# Refining a nanobody against an aspartate carbamoyltransferase regulatory chain

The target is the aspartate carbamoyltransferase regulatory chain of a Candidatus Woesearchaeota archaeon: MKKPLVGEIGFGTVIDHIPCTATFKVLQLLGPQDDLVVVGNHFSSMKIGKKGIIKIANKILTEKELSKIAVLAPKATVNVINNGKVQQKYKITIPPQFKNVIKCINPNCISNHENSGTLFCVISANPLRVKCNYCEIVIDKEEIQLQ

The starting binder is a nanobody, numbered sequentially rather than by an antibody scheme: QVQLVESGGGLVQPGGSLRLSCAASGSTFELVLSGWYRQAPGKQRELVAHIFDDGGTNYADSVKGRFTISRDNAKNTVYLQMNSLKPEDTAVYYCNEQRHERDSDGWLIFDGYESWGQGTQVTVSS

Predicted structure:
Amino acid sequence: MKKPLVGEIGFGTVIDHIPCTATFKVLQLLGPQDDLVVVGNHFSSMKIGKKGIIKIANKILTEKELSKIAVLAPKATVNVINNGKVQQKYKITIPPQFKNVIKCINPNCISNHENSGTLFCVISANPLRVKCNYCEIVIDKEEIQLQ
Amino acid sequence: QVQLVESGGGLVQPGGSLRLSCAASGSTFELVLSGWYRQAPGKQRELVAHIFDDGGTNYADSVKGRFTISRDNAKNTVYLQMNSLKPEDTAVYYCNEQRHERDSDGWLIFDGYESWGQGTQVTVSS
């Protein structure tokens, strides 16, 4: 039996195949958790060379959380663990649009002055480029501010 | 677009039973996960039970042995049978569903959505 490199959980979520440079950014994005969180970084990966892993006990990620992860780690995978075994496996994908995930960087956008929320359409997935539905500014990945 | 409607809540004495129902309508993507959560006043919403598309279940420790989640696929309805109810079970109970597509290799694609019901009150009081 192989000794696991990162602690196991009975029920919850494992975010796997995170680029090493993004692991702690993804953790910060998820914020404080009520239960056990295990973070590992710089593991060997056949998919991406080196990877980070985040395990969160007793949690299923929300749609909004998954959308935010897609910006930071678009090739990550998400495993739902039940009874200590992988129950479901998800690929992270860039959705066609982001609702209430991205803040508009245009200070004159109505989304920064009114309680309208934000809506961005994806115009390119790789490299990631998004366009604000209100003011039509185009934002490159490096300028995206998650909210 | 899926709509979820909870029913079956109410006032019950300690030791009593209730059965909650969550009827889904508006068919779309493949059902992956159904669940029940609860939120007591002043507290965060917490998991009660999940049932996966293959029938696997998971329960919060506080309800194991007392609550049973089940699903009737023909009626698009998920149930929570709550037995041996305690005052600590008092909360608004919400049903939740996640639905997603699969790729040709069988991986779930995160392109879907989750749906929440409006909630049904359960009160356990003598």

Every structure and binding outcome here is a prediction, with no laboratory measurement behind it.

The site centers on a target strand running from Gln87 to Lys91. The nanobody's CDR3 lies along it, pairing backbone to backbone and reaching the helix that carries the target's Glu63 and Leu66. CDR2 covers a neighboring hydrophobic patch formed by the target's Phe11, Ile60 and Val80. The starting design is the first lead.

## 1. Position 103

Mutating aspartate 103 to tryptophan in CDR3 is expected to reduce affinity sharply. The aspartate forms a salt bridge with the target's Lys91, whereas the candidate cannot be placed reliably on the target. A bulky ring may fit poorly at this polar edge, and the lead is unchanged.

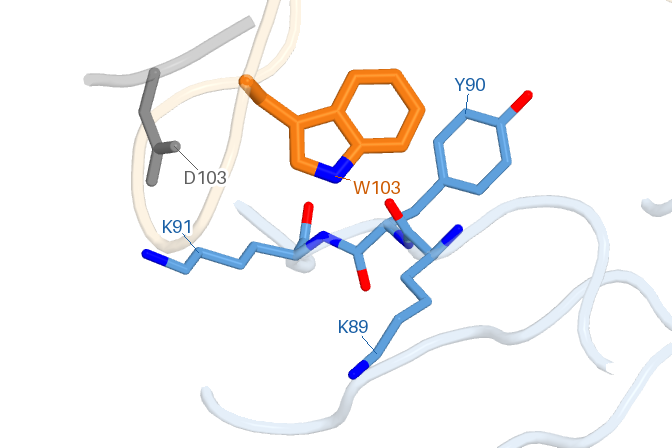
Aspartate 103 (old, gray) to tryptophan (new, orange) near the target's Lys89, Tyr90 and Lys91 (blue), with the candidate laid onto the earlier pose. Only one of the repeated predictions is pictured each time, with dashes for its possible hydrogen bonds; the description keeps to bonds found in a majority of the models.

## 2. Positions 107, 112 and 113

This candidate changes tryptophan 107 to tyrosine, glycine 112 to serine and tyrosine 113 to leucine, and is predicted to bind more weakly. In the current lead, Trp107 spreads across the target's Thr77, Lys89, Tyr90 and Lys91, while the other two only graze its Glu63. A smaller ring might cover less of the strand, but the new pose is uncertain and no single mutation can be blamed. None is kept.

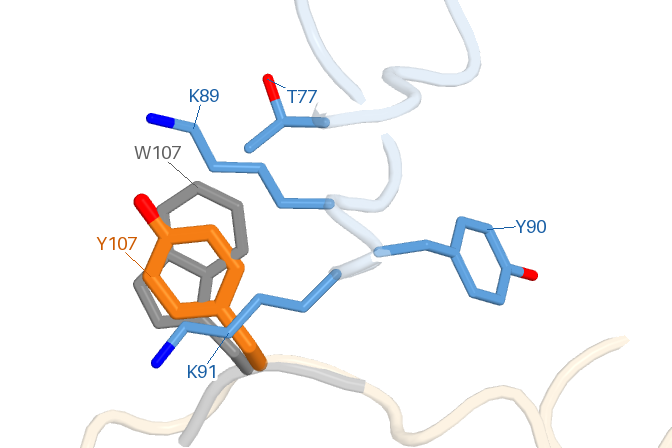
Tryptophan 107 to tyrosine, with the target's Thr77, Lys89, Tyr90 and Lys91.

## 3. Positions 54, 58 and 108

Together, aspartate 54 to asparagine, asparagine 58 to glutamine and leucine 108 to phenylalanine are expected to reduce affinity greatly. The original residues respectively hydrogen-bond to the target's Gln87, touch its Phe11, and nestle against Gln88 and Tyr90 while pairing with the strand's backbone. Phenylalanine could crowd that pairing, although without a dependable pose the cause stays open. All three are dropped.

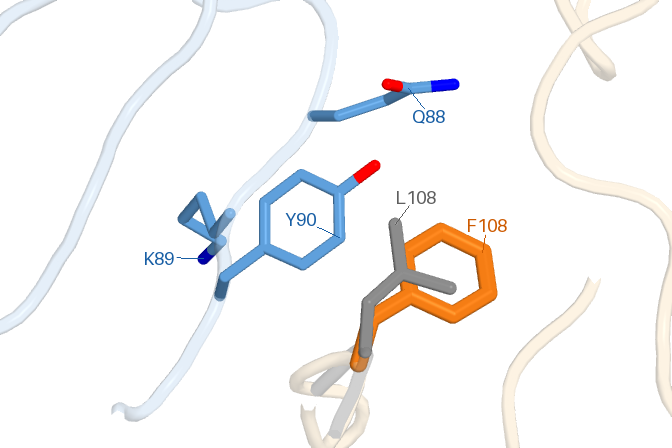
Leucine 108 to phenylalanine, with the target's Gln88, Lys89 and Tyr90.

## 4. Positions 110, 111 and 113

With phenylalanine 110 to leucine, aspartate 111 to glutamate and tyrosine 113 to leucine, predicted affinity is essentially unchanged. Leu110 still touches the target's Leu66 and reaches Pro95, but gives up Glu63, Ser67 and backbone hydrogen bonds to Lys91 and Thr93. Glu111 finds the target's Pro96, and position 113 stays peripheral. Gains may offset losses, and the current lead stays.

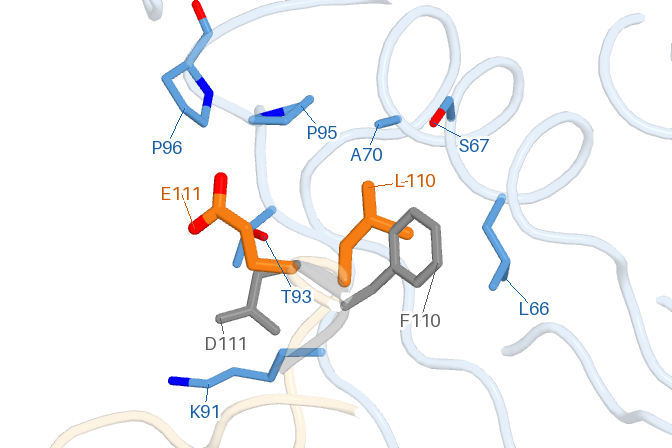
Phenylalanine 110 to leucine and aspartate 111 to glutamate, near the target's Leu66, Thr93, Pro95 and Pro96.

## 5. Position 50

Changing histidine 50 to methionine in CDR2 gives a candidate predicted to bind more tightly. Both side chains rest against the target's Ile60, but flexible, nonpolar methionine may suit it better in this setting. The binder's Val32 also gains contact with the target's Tyr90, and its Asn58 hydrogen-bonds to the target's Asn82, although a backbone bond to Lys89 is lost. This becomes the current lead.

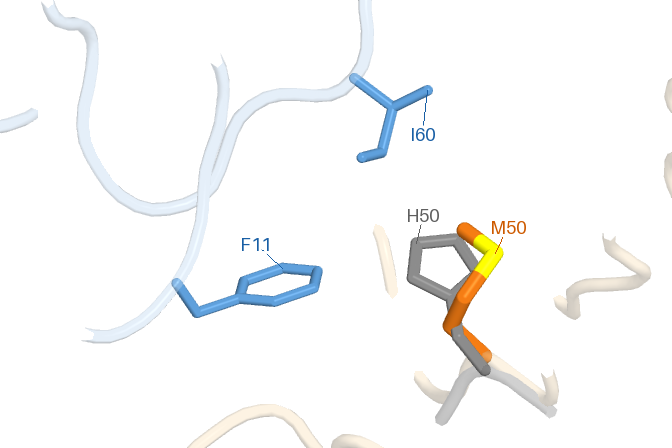
Histidine 50 to methionine, with the target's Phe11 and Ile60.

## 6. Position 32

Valine 32 to leucine, in CDR1, is expected to enhance affinity. Leucine keeps valine's contacts with the target's Gln88 and Tyr90, and its backbone now hydrogen-bonds to Gln88. The longer side chain may seat the loop better, even though the binder's His100 and Leu108 each give up some contact with those residues. The mutation is carried forward.

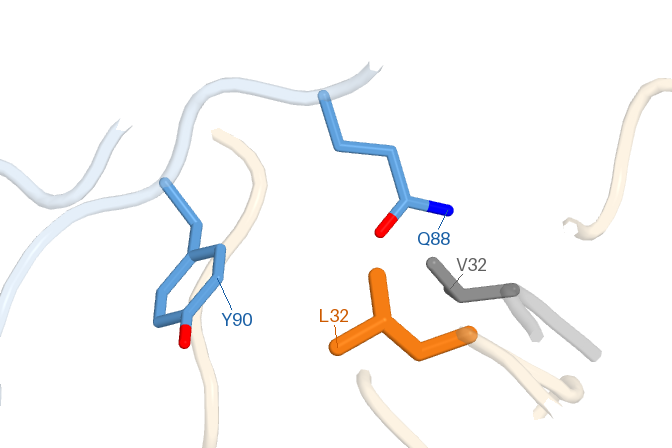
Valine 32 to leucine, with the target's Gln88 and Tyr90.

## 7. Positions 33, 50 and 58

The next candidate combines leucine 33 to tryptophan, methionine 50 back to histidine and asparagine 58 to tyrosine, and is predicted to bind more tightly. Where Leu33 touches only the target's Ile60, Trp33 also spans Val80, Gln88 and Tyr90, apparently linking the hydrophobic patch to the strand. Tyr58 lies against the target's Phe11 and hydrogen-bonds to the target's own Asn58, replacing the bond to Asn82.

The binder's His50 only brushes the target's Ile60, and its Leu32 leaves the interface, so the tryptophan may be taking over their roles. Credit belongs to the set as a whole, which becomes the current lead.

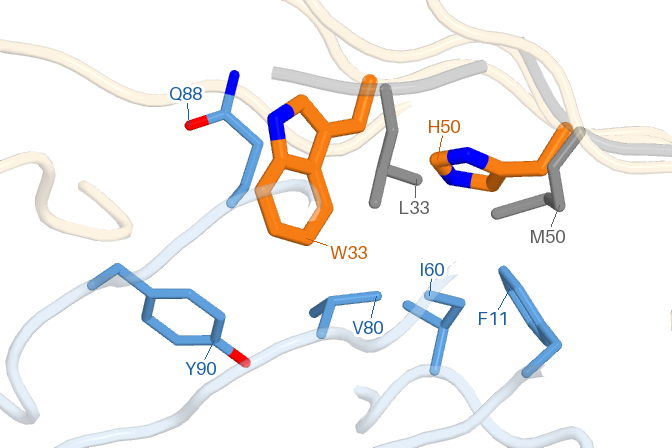
Leucine 33 to tryptophan and methionine 50 to histidine, with the target's Phe11, Ile60, Val80, Gln88 and Tyr90.

## 8. Position 111

Aspartate 111 to asparagine makes no clear difference to predicted affinity. Neither residue holds a lasting contact with the target, which probably explains why the charge matters so little. The lead keeps aspartate.

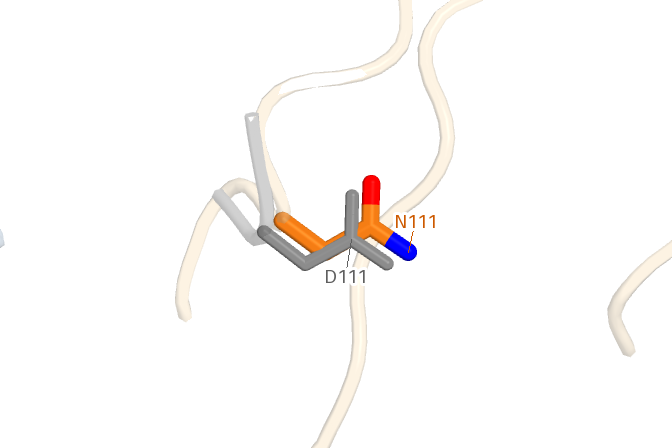
Aspartate 111 to asparagine, with no target residue near enough to draw.

## 9. Position 53

After mutation of aspartate 53 to serine in CDR2, the candidate is predicted to bind about as well as the current lead. The shorter serine loses a hydrogen bond to the target's Gln88, perhaps cheaply because the binder's Asp54 also engages that residue. The mutation is not adopted.

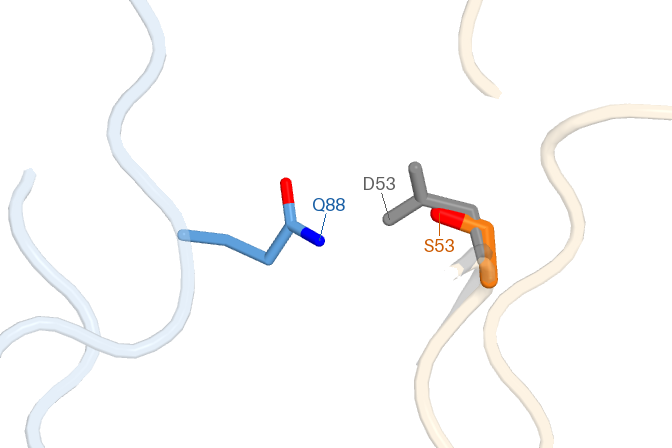
Aspartate 53 to serine, with the target's Gln88.

## 10. Positions 33, 58 and 111

Tryptophan 33 to leucine, tyrosine 58 to asparagine and aspartate 111 to asparagine are together expected to reduce affinity sharply. Leu33 reaches only the target's Ile60, and position 58 keeps its contact with Phe11 but loses its hydrogen bond. The binder's Asp53 and Asp54 also release the target's Gln88. Since Asn111 alone is neutral, the loss probably comes from removing one or both aromatic residues. The current lead stands.

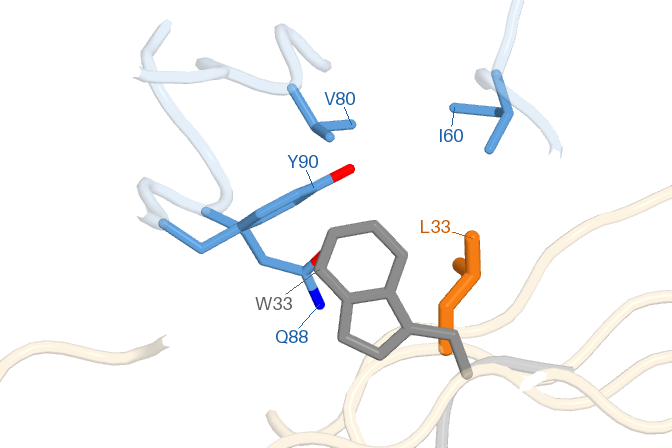
Tryptophan 33 to leucine, with the target's Ile60, Val80, Gln88 and Tyr90.

## 11. Position 109

Predicted affinity holds steady when isoleucine 109 is mutated to valine. Both touch the target's Lys91 and Thr93, so isoleucine's extra carbon seems to add little. The lead retains isoleucine.

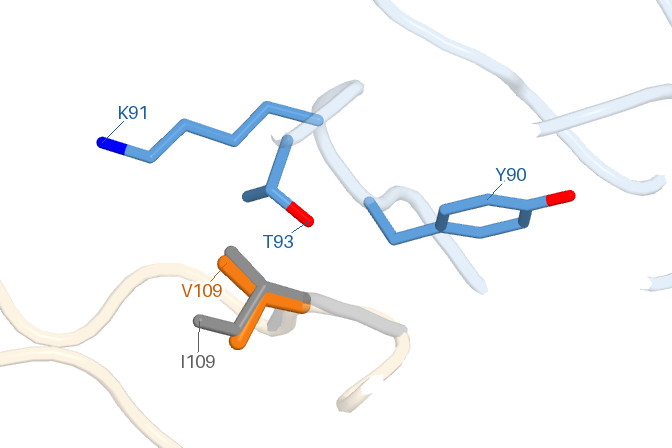
Isoleucine 109 to valine, with the target's Tyr90, Lys91 and Thr93.

## 12. Position 110

A candidate with phenylalanine 110 to isoleucine is predicted to bind much more weakly. Isoleucine touches the target's Leu66 and Ile92 but loses Glu63 and the backbone hydrogen bond to Thr93, while the binder's Asp53 and Asp54 let go of Gln88. Leucine loses similar local contacts in candidate 4 without a net penalty, albeit alongside other mutations. Isoleucine's branching close to the backbone may therefore be the problem, and phenylalanine stays.

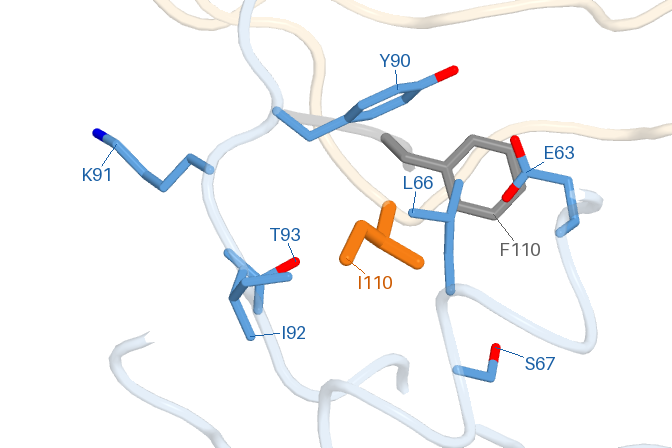
Phenylalanine 110 to isoleucine, with the target's Glu63, Leu66, Ile92 and Thr93.

## 13. Position 112

A large reduction in affinity is expected from glycine 112 to proline. Glycine only skims the target's Glu63, whereas proline meets Leu66. Elsewhere, however, the binder's Trp107 loses the target's Thr77, and the bonds from Asp53 and Asp54 to Gln88 disappear. The rigid ring may force CDR3 into a shape that shifts the whole binder, so the lead keeps glycine.

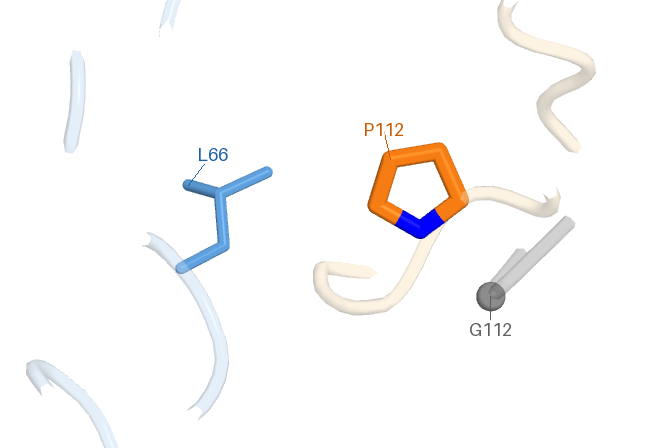
Glycine 112 to proline near the target's Leu66, with the earlier binder laid onto the new pose.

## 14. Position 98

With glutamine 98 to isoleucine, at the base of CDR3, the nanobody is predicted to bind more weakly. Glutamine hydrogen-bonds to the backbone of the target's Leu61. Isoleucine has no polar group to do so and hardly reaches Ile60 or Leu61, which likely accounts for the loss. Glutamine remains.

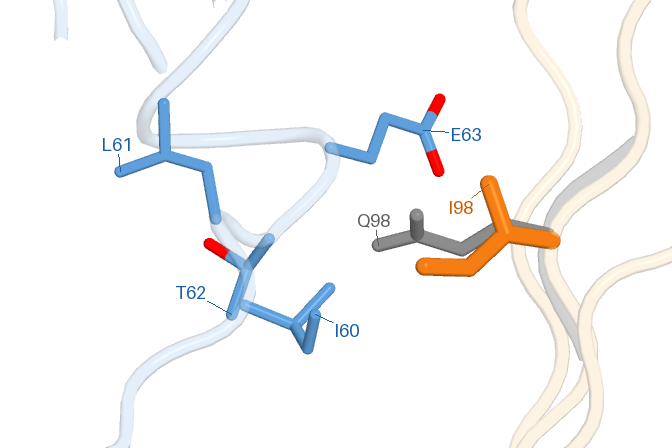
Glutamine 98 to isoleucine, with the target's Ile60, Leu61, Thr62 and Glu63.

## 15. Position 103

Aspartate 103 to asparagine is expected to leave affinity much as it is. The salt bridge to the target's Lys91 disappears, but the binder's Asp105 forms one instead. This suggests that tryptophan's trouble in candidate 1 involves its bulk more than the missing charge. The current lead is retained.

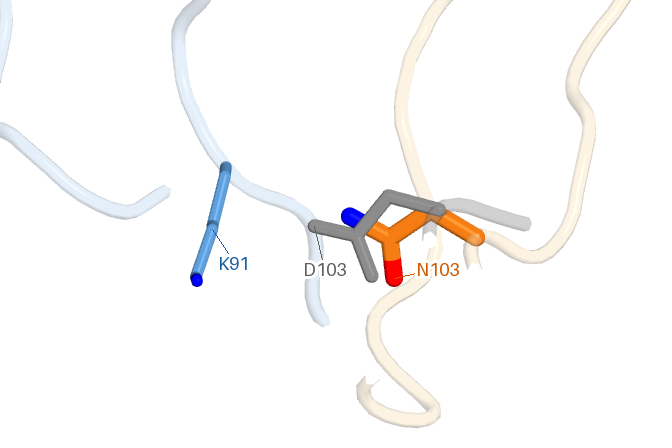
Aspartate 103 to asparagine, with the target's Lys91.

## The final design

The best design overall is candidate 7: QVQLVESGGGLVQPGGSLRLSCAASGSTFELLWSGWYRQAPGKQRELVAHIFDDGGTYYADSVKGRFTISRDNAKNTVYLQMNSLKPEDTAVYYCNEQRHERDSDGWLIFDGYESWGQGTQVTVSS

It differs from the start by valine 32 to leucine, leucine 33 to tryptophan and asparagine 58 to tyrosine. It is predicted to bind much more tightly, with a confidently modelled interface.

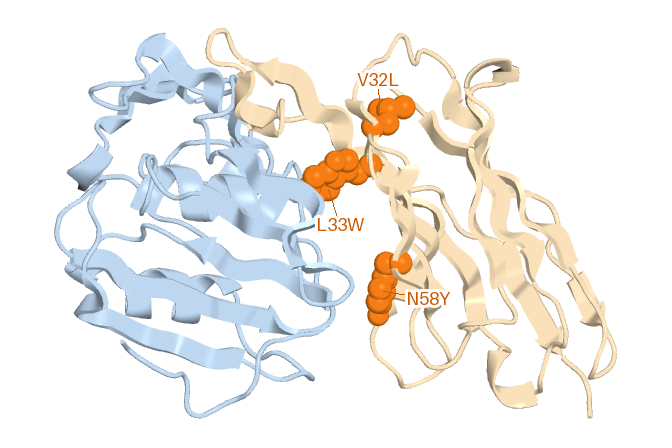
The final complex, with the target pale blue, the binder pale orange and the side chains that differ from the start as orange spheres.

## What this target wants from a binder

The predictions favor aromatic coverage of the target's Phe11, Ile60, Val80 and Tyr90, supplied by the binder's Trp33, Phe52 and Tyr58. They also favor an intact CDR3, with Trp107 and Leu108 along the target's strand and Phe110 against its Leu66, although the first two are only varied in combination with other mutations.

Among the binder's polar residues, the models prefer a hydrogen-bonding side chain at position 98, facing the target's Leu61 backbone. Asp53 and Asp54 engage the target's Gln88, but the former can give way to serine. Position 103 accepts a small polar residue, 109 accepts valine, and 111 needs no charge.

The predictions argue against tryptophan at 103, isoleucine at 98 or 110, proline at 112, and shrinking the aromatic residues at 33 and 58 together.